Editing a nanobody against a Sphingomonas cystatin domain

The target is a cystatin domain-containing protein from an unclassified Sphingomonas: MRLVLASVAATLMFATAAQAQDAPAPVVGGFSATEATPEVTKAAEFALGELKIPADQLDRVEDVEKQVVAGMNYRFTLVLKDGHKWKVQVWAKLDRSYELTHSEEVHAH

The starting binder is a 114-residue nanobody: QVQLVESGGGLVQAGGSLRLSCAASGSISNVNYMGWYRQAPGKQRELVAAIDSDGTIYYADSVKGRFTLSRDNAKNTVYLQMNSLKPEDTAVYYCNVYADSNYWGQGTQVTVSS

Folding the sequences together gives this model.
Amino acid sequence: MRLVLASVAATLMFATAAQAQDAPAPVVGGFSATEATPEVTKAAEFALGELKIPADQLDRVEDVEKQVVAGMNYRFTLVLKDGHKWKVQVWAKLDRSYELTHSEEVHAH
Amino acid sequence: QVQLVESGGGLVQAGGSLRLSCAASGSISNVNYMGWYRQAPGKQRELVAAIDSDGTIYYADSVKGRFTLSRDNAKNTVYLQMNSLKPEDTAVYYCNVYADSNYWGQGTQVTVSS
């Protein structure tokens, strides 16, 4: 008598990265350079939290840009104390909440 | 608390002009931008023009070249000069200050007749 062992292949579905649920309202201008204001600091802290990076690992933000939308888009580079960098975009919404809309680790040489 | 008071709306024929004013009362901390949104019947509220804290001015493509935003810092007031008005510009126009909080005026009706 043949015993047939059926192998059940468990398909591991990677959860896709959460994509923006709603696009920001139509852009009324491009990105422009700006200073690292207190609002940018709040946006950077939010991005670190979403990336699971402890706040004390941040060295500085660089290349800060803003874009007027329904709210404000900020994009900048998080430079970590260990030399890792993250390019991020944060949407500051009309209700003053934040959403991380883009993140990309920049590989150091 | 902060109040935004709009004025200058009304009825105008196509090709005409209107000037909207918005005066802010009270103190507003950390202003990111000031400007105007509009909402036509059955449509979502859209950003029309804004001036940011650096003095850079942004316009929606649909109004660029026809509308001019300006600010009088001494009076804490923004103005929207609307020239070459079209029926498509008919909406309620809202003054907006995007800061630590998001402030709205009550709105002023602009109606452009053919």

The site combines strands and loops. The nanobody's CDR1 and CDR2 loops meet the target around K66, V68 and G71, while CDR3 lies against the target's A92 to R96. Numbering runs sequentially along each chain and follows no antibody scheme. All structures and binding outcomes here are computed, not measured. Each mutant is compared with the baseline, the best design up to that point.

What happens with D54S in CDR2? Predicted binding is sharply reduced. The binder's D54 forms a salt bridge with the target's K66, and with serine there is no reliable pose. Losing the negative charge opposite that lysine is the likely cause.

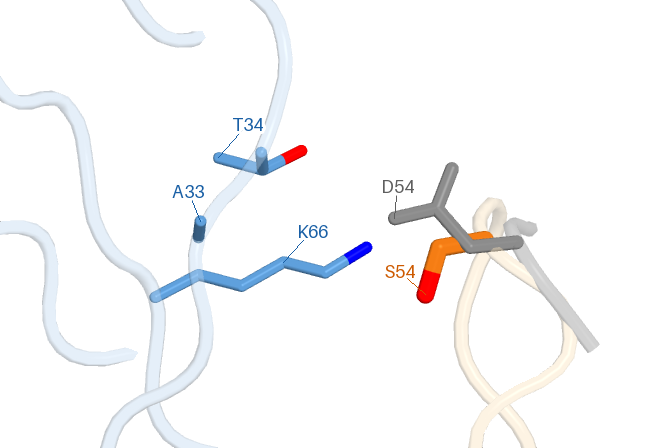
D54S near the target's K66, overlaid on the baseline pose, with the old side chain gray, the new one orange and target residues blue. Only one of the repeated predictions is pictured each time, with dashes for its possible hydrogen bonds; the text counts only contacts that most of the models share.

How does Y98R fare in CDR3? It scores far below the baseline. The tyrosine rests against the target's G71 and A92 to L94, hydrogen-bonds to the backbone of A92 and K93, and both packs and bonds with R96. The mutant cannot be placed with confidence. Arginine lacks the flat ring and probably brings unwelcome positive charge near the target's K93 and R96.

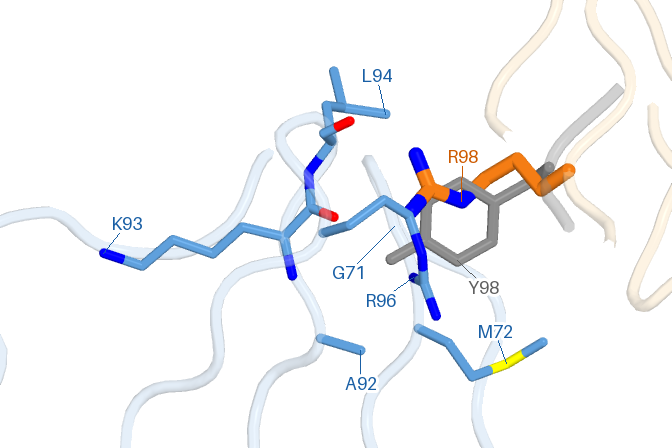
Y98R overlaid on the baseline pose, beside the target's G71, K93, L94 and R96.

What about N32L in CDR1? This edit is predicted to be helpful and enters the baseline. Asparagine hydrogen-bonds to the target's Y74, whereas leucine packs against the target's helical E39, presumably along the nonpolar part of its side chain. Elsewhere, binder L47 gains contact with target V69, while binder Y98 stops packing against target A92 and binder D100 loses its backbone bond to target R96.

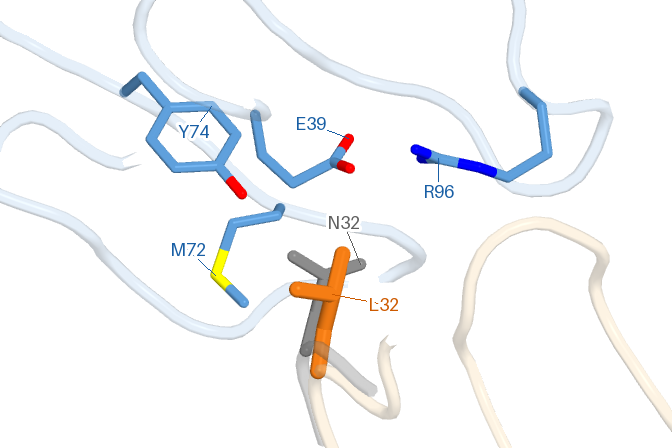
N32L with the target's E39, M72 and Y74.

What do Y33G in CDR1 and Y58H in CDR2 do together? Predicted binding falls steeply, and no dependable pose emerges. In the baseline, Y33 covers the target's V68, G71 and M72 and bonds to the backbone of V69 and G71. The binder's Y58 contacts the target's V28, S32 and V68. Glycine removes a whole side chain and histidine shrinks another, so either could be responsible.

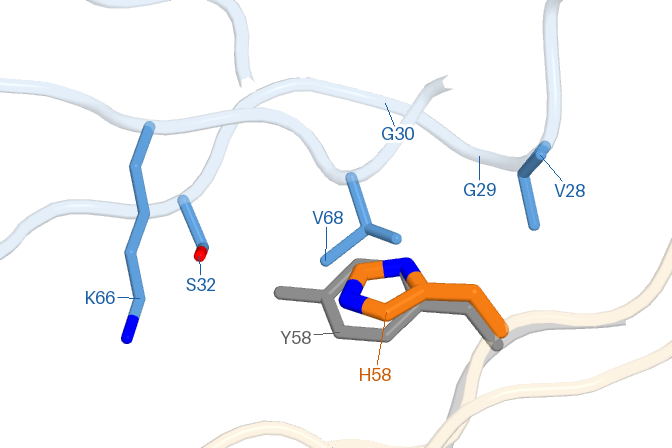
Y58H overlaid on the baseline pose, near the target's V28, S32 and V68.

How about Y33N with N102S in CDR3? The mutant scores above the baseline and replaces it. N33 covers less surface than tyrosine but keeps the contact with target V68 and the bond to the G71 backbone. S102 likewise keeps asparagine's bond to the target's L94 backbone. Binder D52 and W104 now reach target V68 and L94 respectively, though binder Y37 loses a bond to the V69 backbone. Smaller polar side chains may let their neighbors settle closer, but the credit belongs to the pair.

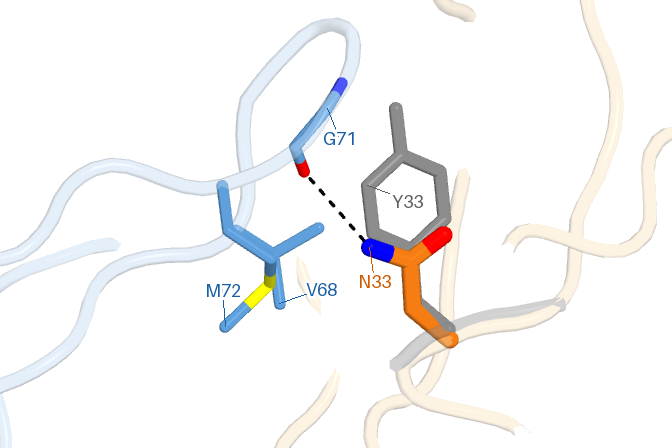
Y33N with the target's V68, G71 and M72, the old binder overlaid on the new pose.

What follows from D52W in CDR2? It is predicted to be very harmful, leaving no trustworthy pose. D52 pairs with the target's K66 and touches V68. Tryptophan removes the charge and probably needs more room than this spot offers.

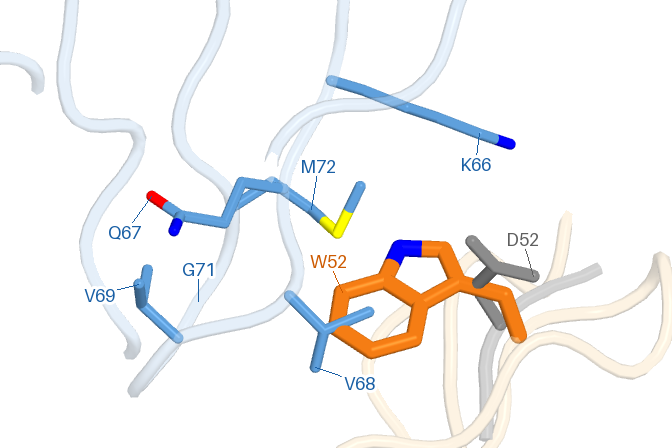
D52W overlaid on the baseline pose, near the target's K66 and V68.

And T56Y, also in CDR2? Predicted binding is essentially unchanged, so the baseline stays. Threonine only grazes the target's S32, while tyrosine lies against both V27 and S32. Extra contact alone brings no clear gain here.

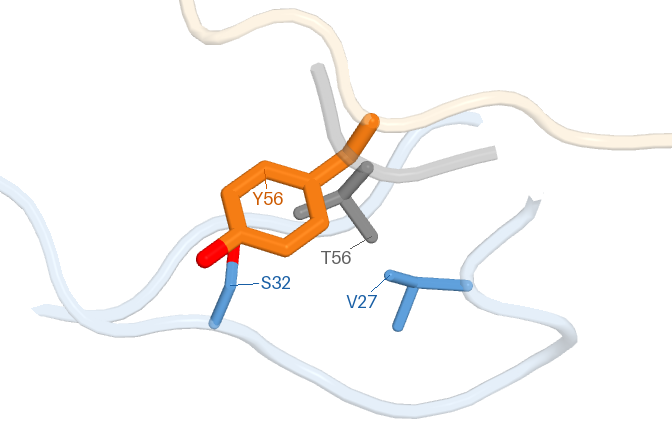
T56Y with the target's V27 and S32.

What if T56Y comes with S29D, A50P and Y58K? Predicted binding is improved, and all four edits are carried forward. In CDR2, P50 sits against target V68, which alanine hardly reached, and Y56 rests on target S32. K58 keeps tyrosine's contact with V68 but not with target G29. Binder L47 also picks up target A70. Position 29 in CDR1 makes no lasting contact before or after. Closer packing around V68 is a plausible explanation, though no edit is isolated.

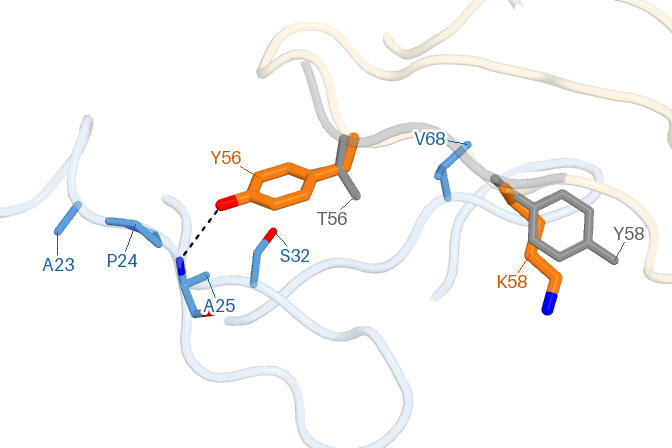
T56Y and Y58K with the target's P24, S32 and V68, the old binder overlaid on the new pose.

Where does L32S lead? The mutant scores well below the baseline. The binder's serine touches target M72 instead of E39, and the pose shifts. Binder Y37 and Y98 gain contacts, while binder D52 leaves target V68. Leucine has now outscored both asparagine and serine, suggesting that this position prefers a larger nonpolar side chain.

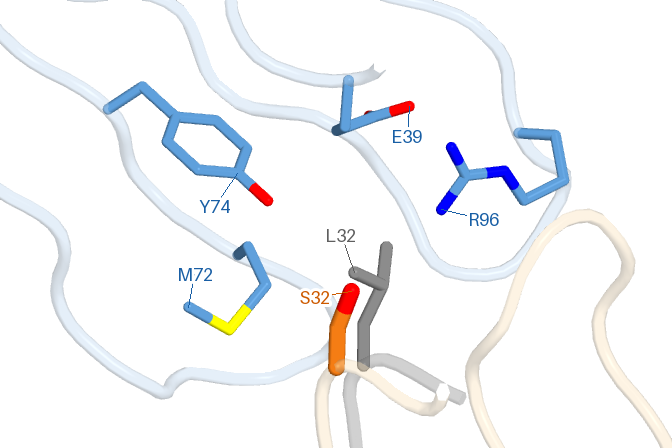
L32S with the target's E39, M72 and Y74.

What comes of combining N33Y, K58Y, Y98F and S101R? The set is predicted to be strongly harmful. The restored tyrosines at 33 and 58 touch more of the target, and position 101 still only brushes target R96. F98 keeps the ring's packing but, lacking a hydroxyl, loses the hydrogen bonds to target A92, K93 and R96. The pose moves, and binder L47, D52 and Y56 lose contacts. The missing bonds are a reasonable suspect, although the other edits may contribute.

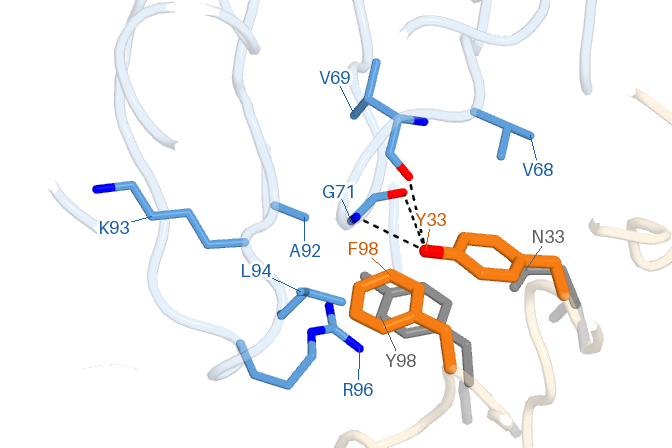
Y98F and N33Y with the target's V68, G71, K93 and R96, the old binder overlaid on the new pose.

How do Y56S and S101E fare? Predicted binding is greatly reduced. S56 gives up tyrosine's contact with target S32, and E101 forms no stable interaction, although the serine it replaces lies near target R96. The binder shifts, and its S53 loses a hydrogen bond to target K66. Since threonine and tyrosine scored alike at 56 earlier, the lost ring may not be the whole explanation.

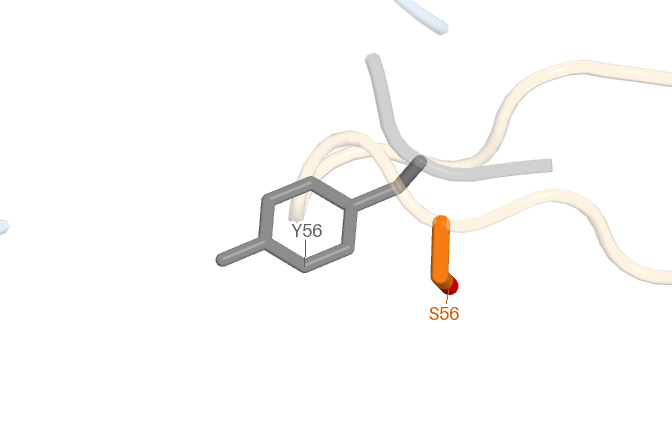
Y56S, the old binder overlaid on the new pose, with no target residue close enough to draw.

What about P50A together with N96Y in CDR3? This mutant lands far below the baseline. Alanine again scarcely reaches target V68, while the new tyrosine presses on target L94, which asparagine only skimmed. In the shifted pose, binder D54 and Y98 gain contacts, but framework Y37 and L47 lose packing with target V69, A70 and L94. The pair appears to disturb how the framework sits.

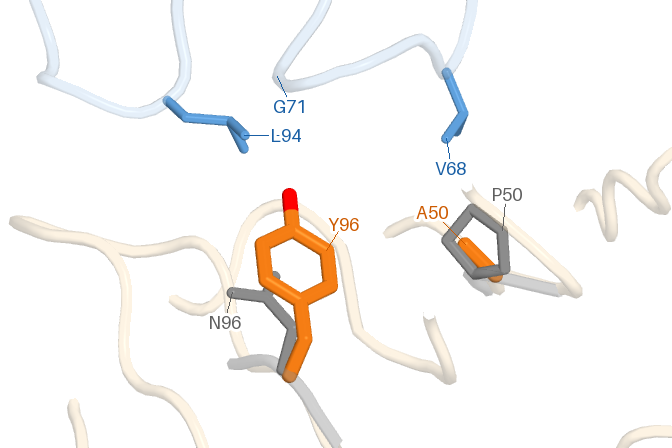
P50A and N96Y with the target's V68, G71 and L94, the old binder overlaid on the new pose.

What does Y98R do on the present baseline? Again, predicted binding drops heavily and the pose is uncertain. The tyrosine still packs and bonds along the target's A92 to R96 stretch, and arginine seems no better suited to those positively charged surroundings than before.

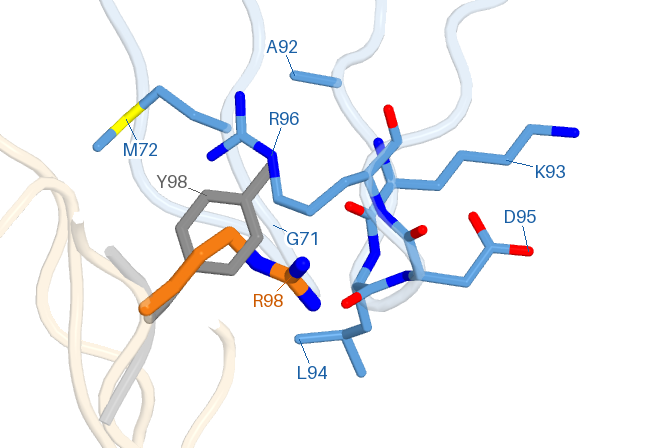
Y98R overlaid on the baseline pose, beside the target's A92, K93, L94 and R96.

And S102R? It is predicted to be very harmful, with no convincing pose. The binder's serine hydrogen-bonds to the target's L94 backbone, as asparagine did before it. Arginine may be too long to make that close contact, or its charge may be a poor fit.

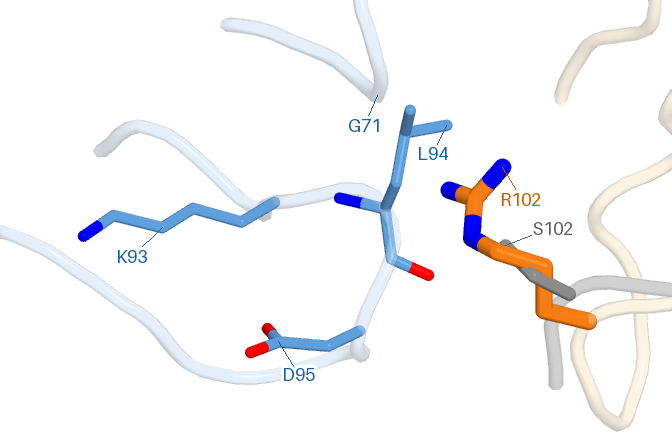
S102R overlaid on the baseline pose, near the target's K93, L94 and D95.

What happens when D52M accompanies Y98W? The mutant scores far below the baseline and has no reliable placement. Methionine replaces a short acid that touches target V68. Tryptophan is aromatic but bulkier than tyrosine, and lacks its hydroxyl for bonding near target A92 and K93. Either edit could account for the loss.

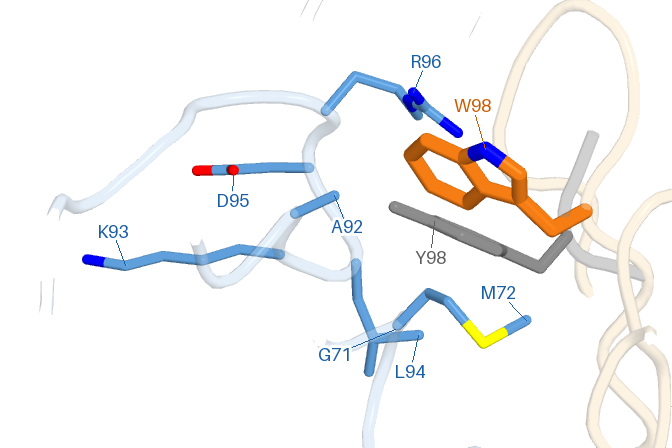
Y98W overlaid on the baseline pose, beside the target's G71, A92, K93 and R96.

How does N33E compare? Predicted binding is reduced, though less severely than in the other losses. Glutamate still bonds to the target's G71 backbone but packs against G71 in place of V68 and M72. The pose shifts, breaking the bonds from binder S53 to target K66 and from binder A99 to target R96. A longer, charged side chain seems to suit this largely nonpolar patch less well.

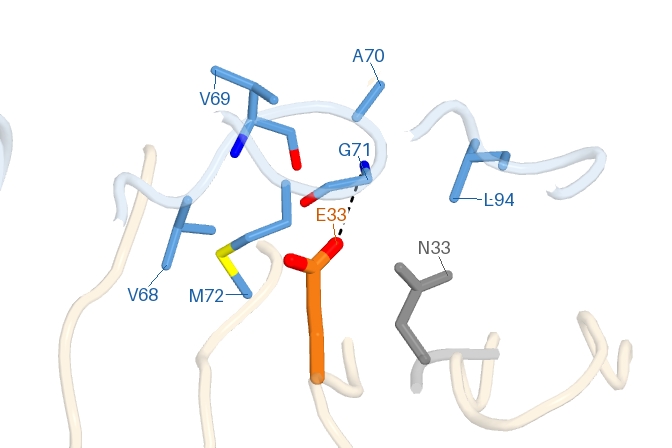
N33E with the target's V68, G71 and M72.

What do D52K and A99G do together? Predicted binding is much reduced, and the pose cannot be trusted. Lysine replaces the aspartate beside target V68, putting positive charge near target K66. Glycine could still make the binder's backbone bond from position 99 to target R96, but may loosen CDR3. Their effects cannot be separated.

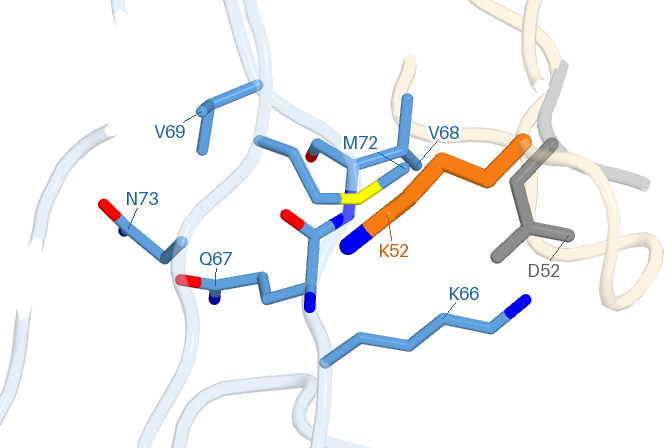
D52K overlaid on the baseline pose, near the target's K66 and V68.

What about P50F? It scores far below the baseline. Phenylalanine touches target V68 just as proline does, and binder D54 and K58 gain contacts. However, framework Y37 loses target L94 and framework L47 loses target A70. The large ring may hold the framework away from the target.

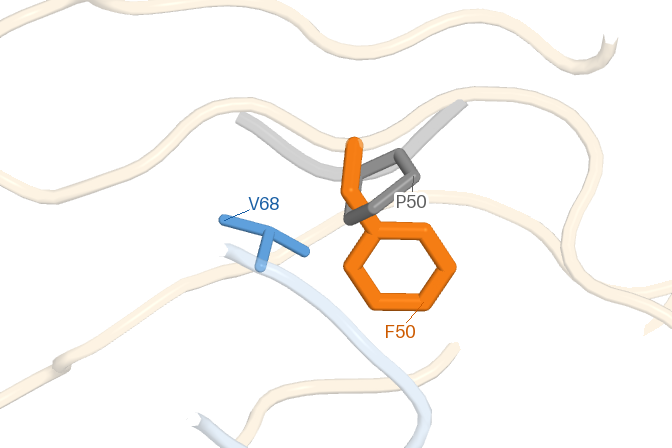
P50F with the target's V68, the old binder overlaid on the new pose.

The best design carries S29D, N32L, Y33N, A50P, T56Y, Y58K and N102S. It scores far above the starting nanobody, and its predicted interface is confident. Its sequence is: QVQLVESGGGLVQAGGSLRLSCAASGSIDNVLNMGWYRQAPGKQRELVAPIDSDGYIKYADSVKGRFTLSRDNAKNTVYLQMNSLKPEDTAVYYCNVYADSSYWGQGTQVTVSS

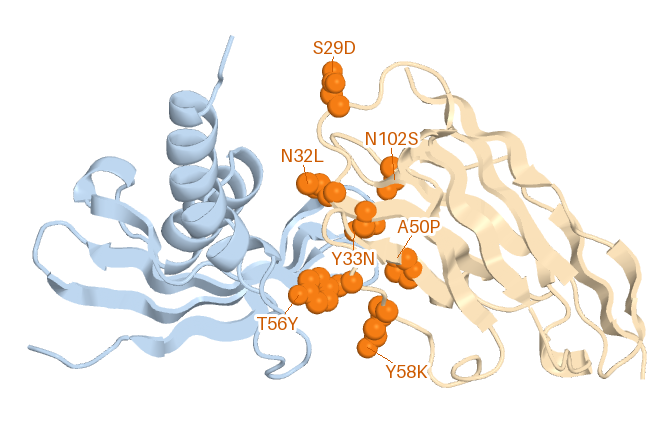
The final complex, with the target pale blue, the binder pale orange and side chains that differ from the start as orange spheres.

For this target, the predictions favor tyrosine at binder position 98, packing and hydrogen-bonding along the target's A92 to R96, and aspartate at 54, facing target K66. They favor leucine at 32 against target E39, and are consistent with small polar residues at 33 and 102 bonding to the backbone of target G71 and L94. Target V68 is best served by compact residues, proline at 50 and aspartate at 52, alongside lysine at 58, though the proline and lysine arrived as part of a group. Framework Y37, L47 and W104 complete the interface against target V69, A70 and L94.

The predictions argue against bulky side chains at binder positions 50 and 52, arginine at 98 or 102, serine at 32 or 54, and glutamate at 33. Above all, they favor preserving the overall fit, since several mutants gain new contacts, lose established ones and score lower.